Mutations in a minibinder directed at a bacterial universal stress protein

A phenylalanine in a loop of the target, a bacterial universal stress protein, was the most distinctive residue of the site. Around it lay a mixture of aliphatic, polar and charged side chains, against which a 73-residue helical minibinder was modelled. None of the binders was made or assayed, and all structures and effects on binding are predictions.

The target sequence was: MTVQKILVPIDYSDHSYRALQWGVSLAEKYGAQMLLLHVLPKAVEEVSTHGPGWEDVPGYYYEGEASGRKPFQSEHIVIDLVEQAQGELYDLIRKEIKEPVSVMVKVAVGKPAEEILQVAREEVADLIVMGTHGRTGLRHMLLGSVAESLVRTAPCPVFTVRAGPTAES

The starting binder was: SEDLEIYKEAKRVLRNFRGKLEDFSEFDFNLVHNPLSRYVKEFAEEVGEEYAEEVKELEELLKEIREEFKELQ

Folding the sequences together gives this model.
């Protein structure tokens, strides 16, 4: 088993920040590339002008043309949000990663577990490094629902990271 | 008119967003709310006083959405 590509889902929770730190350490030790993934909620698609068929039309909100600016075109809103989220991931890299590791970013729209699995398959990830809980996870549960699903179904090992005591980092 | 269509679409987008607030983290909420606020401001600057009531309505919707999101947190 070699580790060449590490997928790190980011939801900007404390758990995901700690997972990022572990991902960086592992990537540096293995000489692996990191892929940071943020999954926007599916509800972003429901804010658009399109009806229930959105989930079955991959790429449309990804392929918007660079036309003149117009307010409130739903396809532009979705495209802008992806570009904005990518920018936030680049900002995160600049602020949090001092080590000389190769890092790529990706943004998906949909259900977190499903999108993380899809990206893991498409990118042929060797390892997923993620928090045990996300922003919506219940603290008294052993694993949040996304982590639980990925442990069962991921095409590669899952390295789960618990937050330390909630008082300090 | 084109301006009226933009207003109607903006109102629909804001109402749909308002109906889904429970699905958003604070981070993702701001990714949506910030550009929507900018677009409403740009609309207001383009249309002038002819659509003053519509602009006021959109601005109030944005404010109410922020307040409702804070209550869910």
């Amino acid at each position: 088993m070699t580790v060449q590509k590490i997928l790190v889902p980011i939801d900007y929770s404390d758990h995901s920040y700690r997972a990022l730190q572990w991902g960086v350490s592992l990537a540096e030790k293995y000489g692996a590339q990191m892929l940071l993934l943020h999954v926007l909620p599916k509800a972003v698609e429901e804010v658009s002008t399109h009806g229930p068929g959105w989930e079955d039309v991959p790429g449309y909100y990804y392929e918007g043309e660079a036309s003149g600016r117009k307010p409130f075109q739903s396809e532009h809103i979705v495209i802008d949000l992806v570009e904005q989220a990518q920018g936030e991931l680049y900002d995160l890299i600049r602020k949090e990663i001092k080590e000389p590791v190769s890092v790529m970013v990706k943004v998906a729209v949909g259900k977190p577990a499903e999108e993380i699995l899809q990206v893991a398959r498409e990118e042929v990830a060797d390892l997923i490094v993620m928090g045990t809980h996300g922003r919506t996870g219940l603290r008294h549960m052993l694993l949040g629902s996304v982590a639980e699903s990925l442990v069962r179904t991921a095409p590669c090992p899952v390295f789960t990271v618990r937050a330390g005591p909630t008082a300090e980092s | 008119s084109e301006d009226l269509e933009i207003y109607k679409e903006a109102k629909r987008v804001l109402r749909n967003f308002r109906g889904k607030l429970e699905d958003f983290s604070e981070f993702d909420f701001n990714l949506v709310h910030n550009p929507l606020s900018r677009y409403v401001k740009e609309f207001a600057e383009e249309v002038g006083e002819e659509y003053a009531e519509e602009v006021k309505e959109l601005e109030e919707l944005l404010k109410e959405i922020r307040e409702e999101f804070k209550e869910l947190q």

Each mutant was built on the best design so far, the incumbent, and compared with it. Mutations always refer to the binder.

The first mutant combined Glu9Lys, Leu31Gln and Val40Leu. Glu9, in the first helix, had rested on the target's Thr49, while in the second helix Leu31 had met its Gln84 and Ala85, and Val40 its Phe72. With these mutations, the binder was predicted to bind far less tightly, and the starting design was kept. No reliable pose emerged. Making a packed leucine polar may have been costly, but the three effects could not be separated.

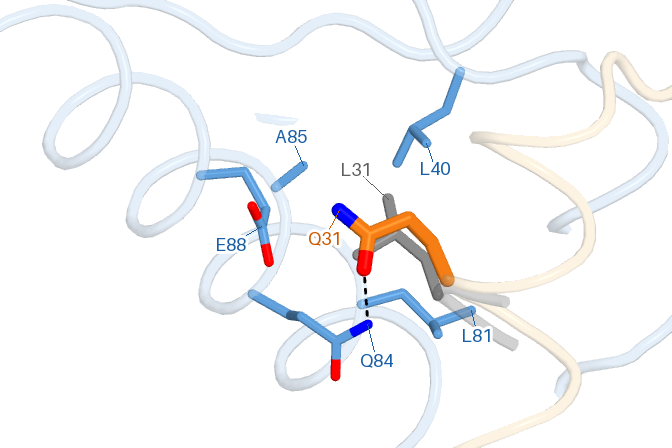
Leu31Gln near the target's Leu81, Gln84 and Ala85, with the old side chain in gray, the new one in orange and target residues in blue. Each close-up shows one of several predicted models, with close polar atoms joined by dashes; the text goes by what most predictions agree on, which may be fewer bonds.

Asp28Ser shortened a second-helix residue that had hydrogen-bonded to the target's His38 and lain against its Pro41. Predicted binding fell sharply, and the mutation was discarded. The binder could not be placed with confidence. Serine probably lacked the reach and charge that made the carboxylate a good partner for histidine.

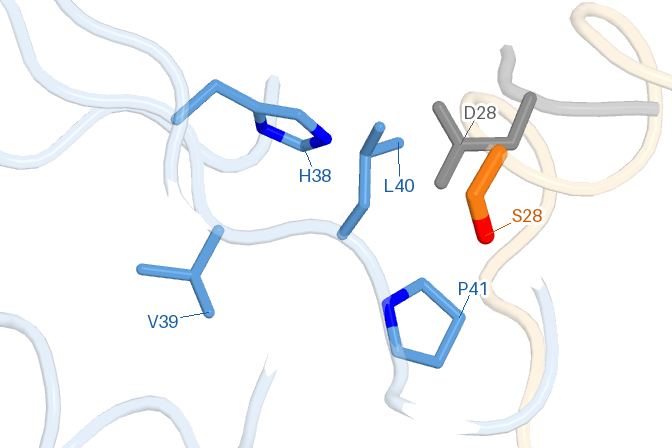
Asp28Ser beside the target's His38 and Pro41.

Phe17Ala removed a first-helix ring that had covered the target's Val47. Modelling suggested much poorer binding, so the incumbent stood. The complex had no dependable arrangement, perhaps because a methyl group left a hydrophobic gap over the valine.

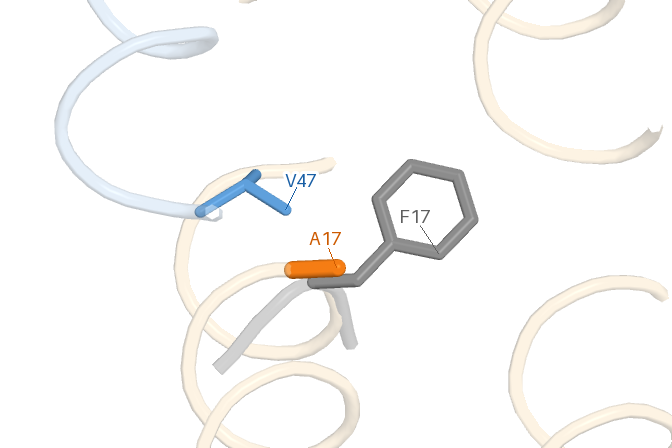
Phe17Ala opposite the target's Val47.

Glu26Lys reversed a charge in the second helix, where the glutamate had made no lasting contact with the target. This mutant's predicted grip was far looser than before, and it was dropped. The lysine only grazed the target's Arg135, and the pose shifted. The binder's Ile6 reached the target's Phe72, but its Glu9, Val13 and Ser25 left Thr49, Phe72 and Arg135, respectively. Repulsion between lysine and arginine was a plausible cause.

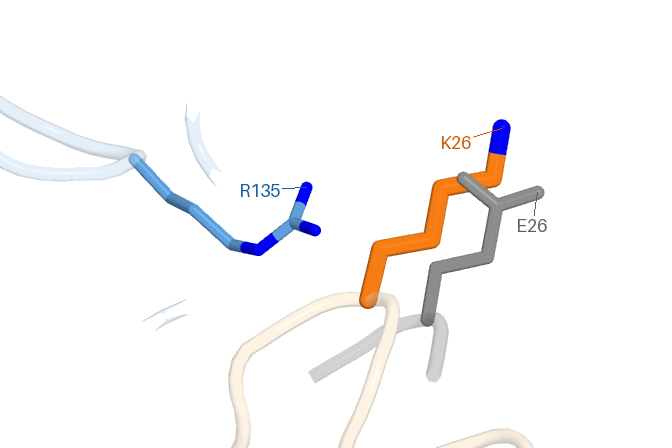
Glu26Lys and the target's Arg135.

Phe24Met altered the loop between the first two helices, where the ring had nestled against the target's Pro41, Ala43 and Val44. With methionine, the binder appeared in the model to bind much less tightly, and phenylalanine was retained. No convincing pose was found. Although hydrophobic, the flexible methionine presumably could not replace a broad, rigid ring on this patch.

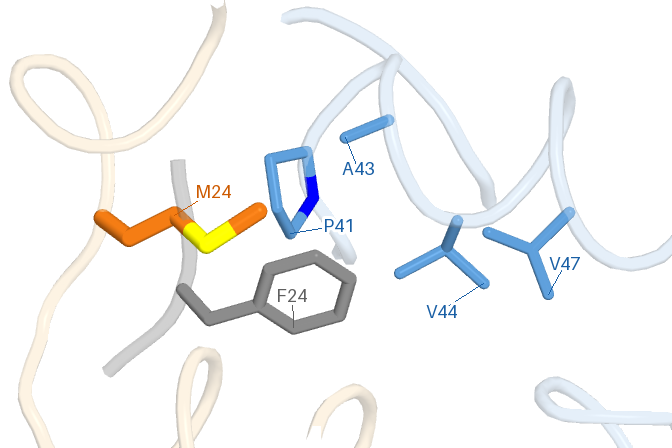
Phe24Met among the target's Pro41, Ala43, Val44 and Val47.

Phe17Tyr added a hydroxyl to the ring that lay on the target's Val47. Predicted binding went down, and the incumbent was unchanged. The tyrosine held no steady contact, and the binder's Glu9 came away from the target's Thr49. The polar tip may have been hard to accommodate in a nonpolar setting.

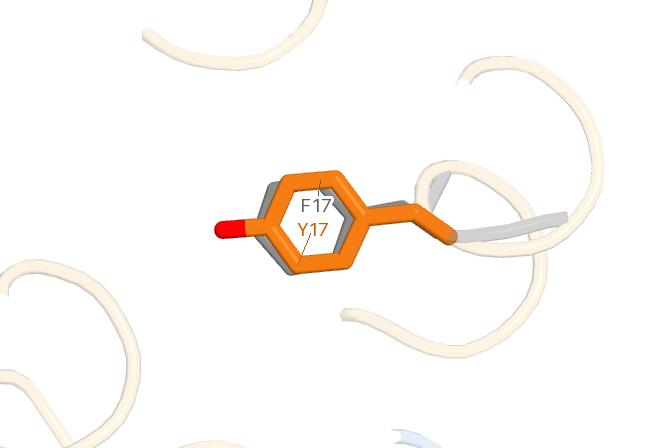
Phe17Tyr, with the old binder superimposed on the new pose.

Lys8Glu, Ala10Gly and Leu36Phe were introduced together. Lys8 had made no persistent contact, whereas Ala10 in the first helix and Leu36 in the second had both touched the target's Phe72. The calculation suggested better binding, and this mutant became the incumbent. Glu8 stayed clear of the target and Gly10 only brushed Phe72, but Phe36 spanned the target's Val47, Phe72 and Ile77. The binder's Leu14, Asn16 and Pro35 gained contacts with Phe72, Val47 and Leu81, respectively, while its Glu9 left Thr49. The larger ring may have filled a hydrophobic hollow, with glycine making room, although no mutation was examined alone.

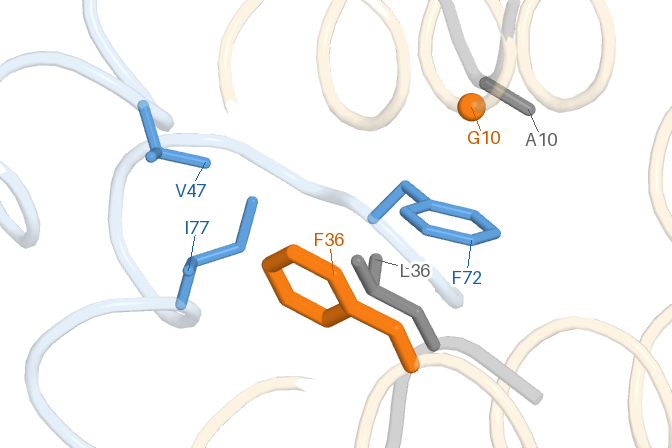
Leu36Phe and Ala10Gly with the target's Val47, Phe72 and Ile77.

Glu46Met replaced a second-helix glutamate that had not engaged the target steadily. The mutant's modelled grip was tighter than before, and the mutation was carried forward. Methionine settled against the target's Pro71, so its long nonpolar side chain probably extended the hydrophobic interface along the loop bearing Phe72.

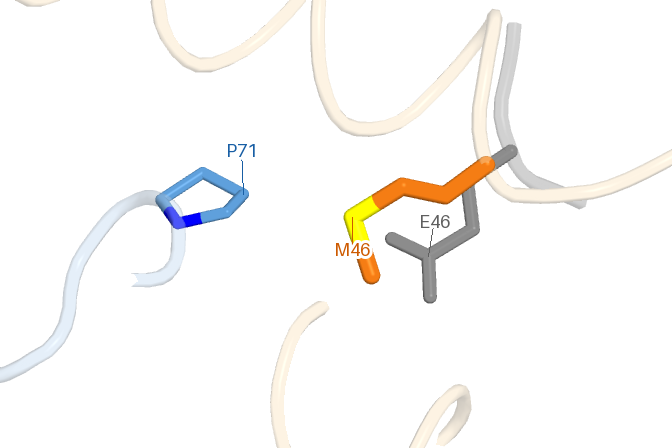
Glu46Met and the target's Pro71.

Glu9Tyr put an aromatic ring in place of a glutamate that by then lay against the target's Phe72. With tyrosine, the binder was expected to bind far less tightly, and the mutant was set aside. The ring met the target's Trp54 and the pose moved. The binder's Val13 and Val32 gained contact with the target's Val47, but Val13 left Phe72, Arg12 left His50, and Glu2 lost its salt bridge to Lys70. The new aromatic contact seemed to come at the expense of the first helix's seating.

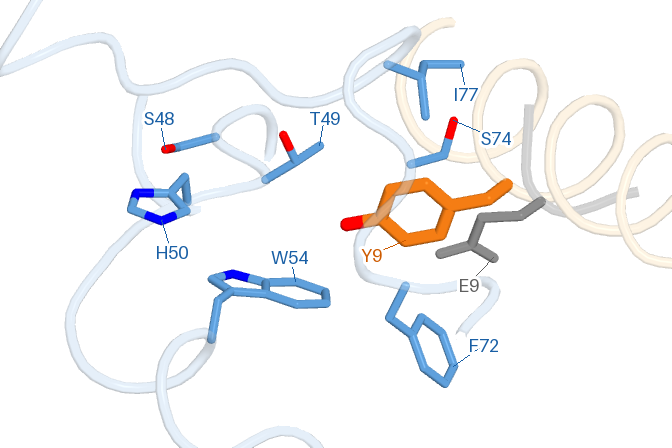
Glu9Tyr with the target's Thr49, His50, Trp54 and Phe72.

Pro35Asn exchanged a second-helix proline that had rested on the target's Leu81 and Gln84. Computed binding went up, making this the new incumbent. Asparagine kept both contacts and hydrogen-bonded to Gln84. The binder's Arg38 formed a salt bridge with the target's Asp80, although its Leu31 and Tyr39 lost packing against Glu88 and Asp80, respectively. The polar contacts may have helped, as may the removal of a proline, which cannot donate a backbone hydrogen bond within a helix.

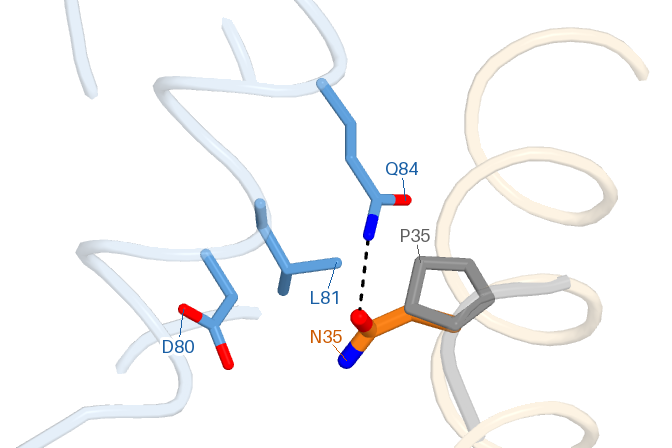
Pro35Asn beside the target's Asp80, Leu81 and Gln84.

Ile6Val trimmed a first-helix side chain lying on the target's Lys70 and Pro71. The prediction suggested essentially unchanged binding, and isoleucine stayed. Valine preserved both contacts, so the extra carbon seemed dispensable. A hydrogen bond from the binder's Asn16 to the backbone of the target's Thr49 disappeared at no evident cost.

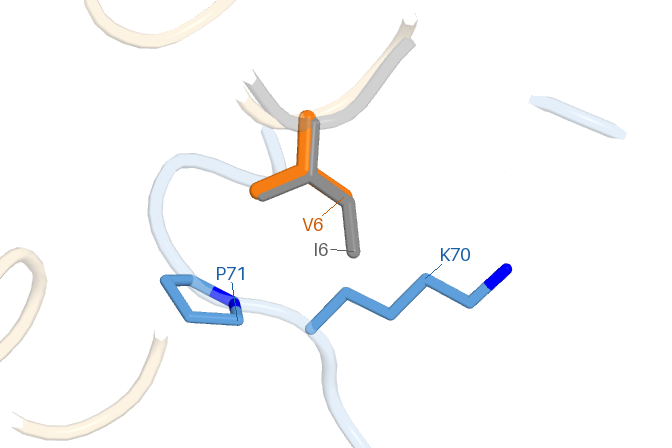
Ile6Val against the target's Lys70 and Pro71.

Tyr39Ala removed a second-helix ring that had touched the target's Pro71, Phe72 and Ile77 and hydrogen-bonded to its Asp80. The predicted grip was looser than the incumbent's, and the mutant was not kept. Alanine reached only Phe72. The binder's Val13 and Leu14 left that ring, and its Arg38 traded the salt bridge with Asp80 for a hydrogen bond to Gln84. New contacts from the binder's Phe27 to His38 and Phe43 to Pro71 evidently did not compensate. Tyrosine probably suited this spot because it served nonpolar and acidic neighbours at once.

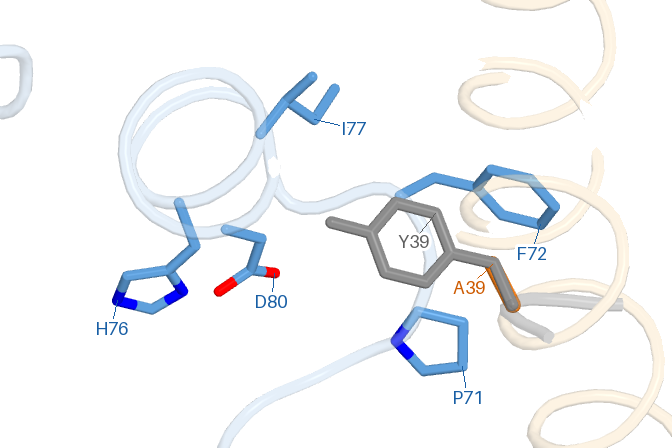
Tyr39Ala near the target's Pro71, Phe72, Ile77 and Asp80.

Ile6Phe enlarged the side chain that met the target's Lys70 and Pro71. With phenylalanine, the binder was predicted to bind less tightly, so isoleucine remained. The ring kept both contacts and added Phe72, and the binder's Glu9 reached the target's Trp54. However, the Glu2 salt bridge to Lys70 and the Asn16 hydrogen bond to Thr49 were lost. Since the valine mutant had tolerated losing that hydrogen bond, the added bulk and broken salt bridge were likelier explanations.

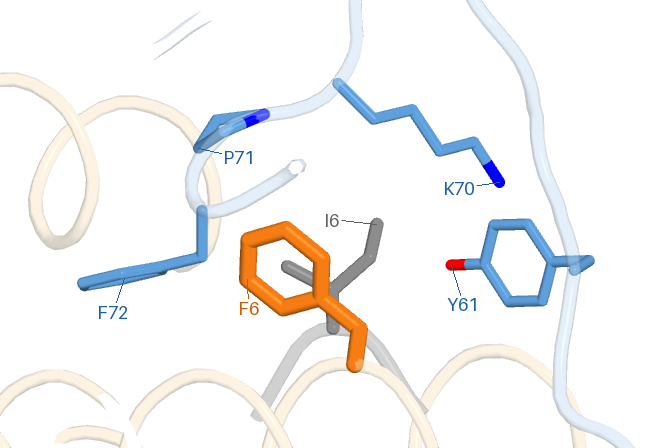
Ile6Phe with the target's Tyr61, Lys70, Pro71 and Phe72.

Phe27Asp, Asp28Phe and Tyr39Gln changed the second helix together. Phe27 had lain on the target's Tyr12 and Glu88, Asp28 had engaged its His38 and Pro41, and Tyr39 its Pro71, Phe72, Ile77 and Asp80. Modelled binding dropped steeply, and the incumbent was retained. No trustworthy pose remained. Blame could not be apportioned, though positions 28 and 39 had each been sensitive alone, and an aspartate at 27 might have repelled Glu88.

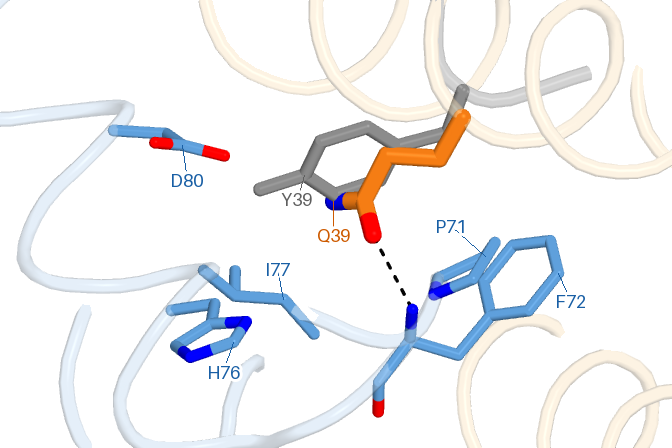
Tyr39Gln near the target's Pro71, Phe72, Ile77 and Asp80.

Asn35Ser shortened the residue that touched the target's Leu81 and hydrogen-bonded to its Gln84. Modelling suggested about the same binding, and asparagine was kept. Serine scarcely reached either partner. The binder's Arg38 switched from Asp80 to a hydrogen bond with Gln84, its Glu9 left Phe72, and its Tyr39 left Ile77. The asparagine's hydrogen bond was therefore apparently not essential, and the earlier gain may have owed more to replacing proline.

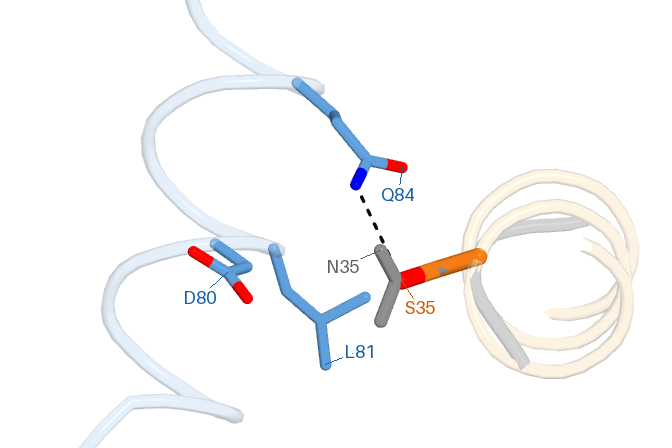
Asn35Ser beside the target's Asp80, Leu81 and Gln84.

Phe17Leu substituted an aliphatic side chain for the ring on the target's Val47. The computed grip was about as tight as before, leaving the incumbent in place. Leucine maintained the contact. Taken with the alanine and tyrosine mutants, made on the starting design, this implied a need for nonpolar bulk rather than aromaticity.

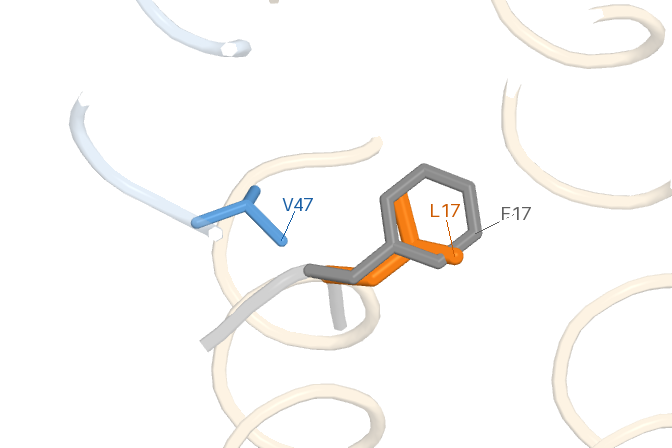
Phe17Leu opposite the target's Val47.

The best design overall thus carried Lys8Glu, Ala10Gly, Pro35Asn, Leu36Phe and Glu46Met. It was predicted to bind far better than the starting binder, through a confidently modelled interface.

Its sequence was: SEDLEIYEEGKRVLRNFRGKLEDFSEFDFNLVHNNFSRYVKEFAEMVGEEYAEEVKELEELLKEIREEFKELQ

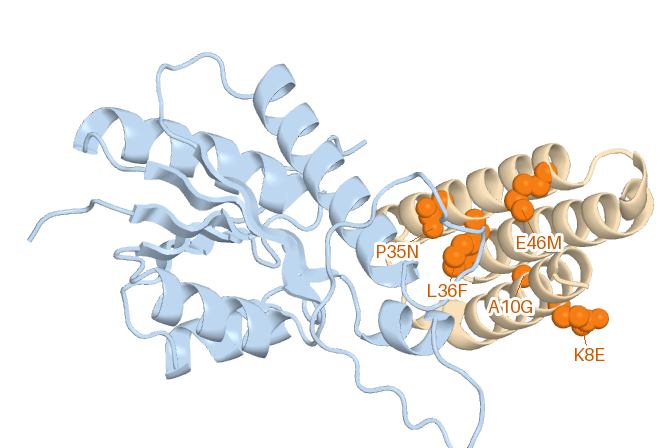
The final complex, with the target in pale blue, the binder in pale orange and side chains that differ from the start as orange spheres.

The predictions favored hydrophobic cover over the target's Val47, Pro71, Phe72 and Ile77. On the binder, this meant phenylalanine or leucine at 17, tyrosine at 39 with its hydroxyl reaching Asp80, methionine at 46, and probably phenylalanine at 36, which was only examined alongside other mutations. Elsewhere they favored phenylalanine at 24 against the target's Pro41, Ala43 and Val44, and aspartate at 28 for its His38. Position 35 did better with a small polar residue than with proline, and position 6 suited isoleucine or valine. They disfavored aromatic bulk at 6 and 9, a positive charge at 26 near the target's Arg135, a hydroxyl on the ring at 17, methionine at 24, and truncation at 17, 28 or 39.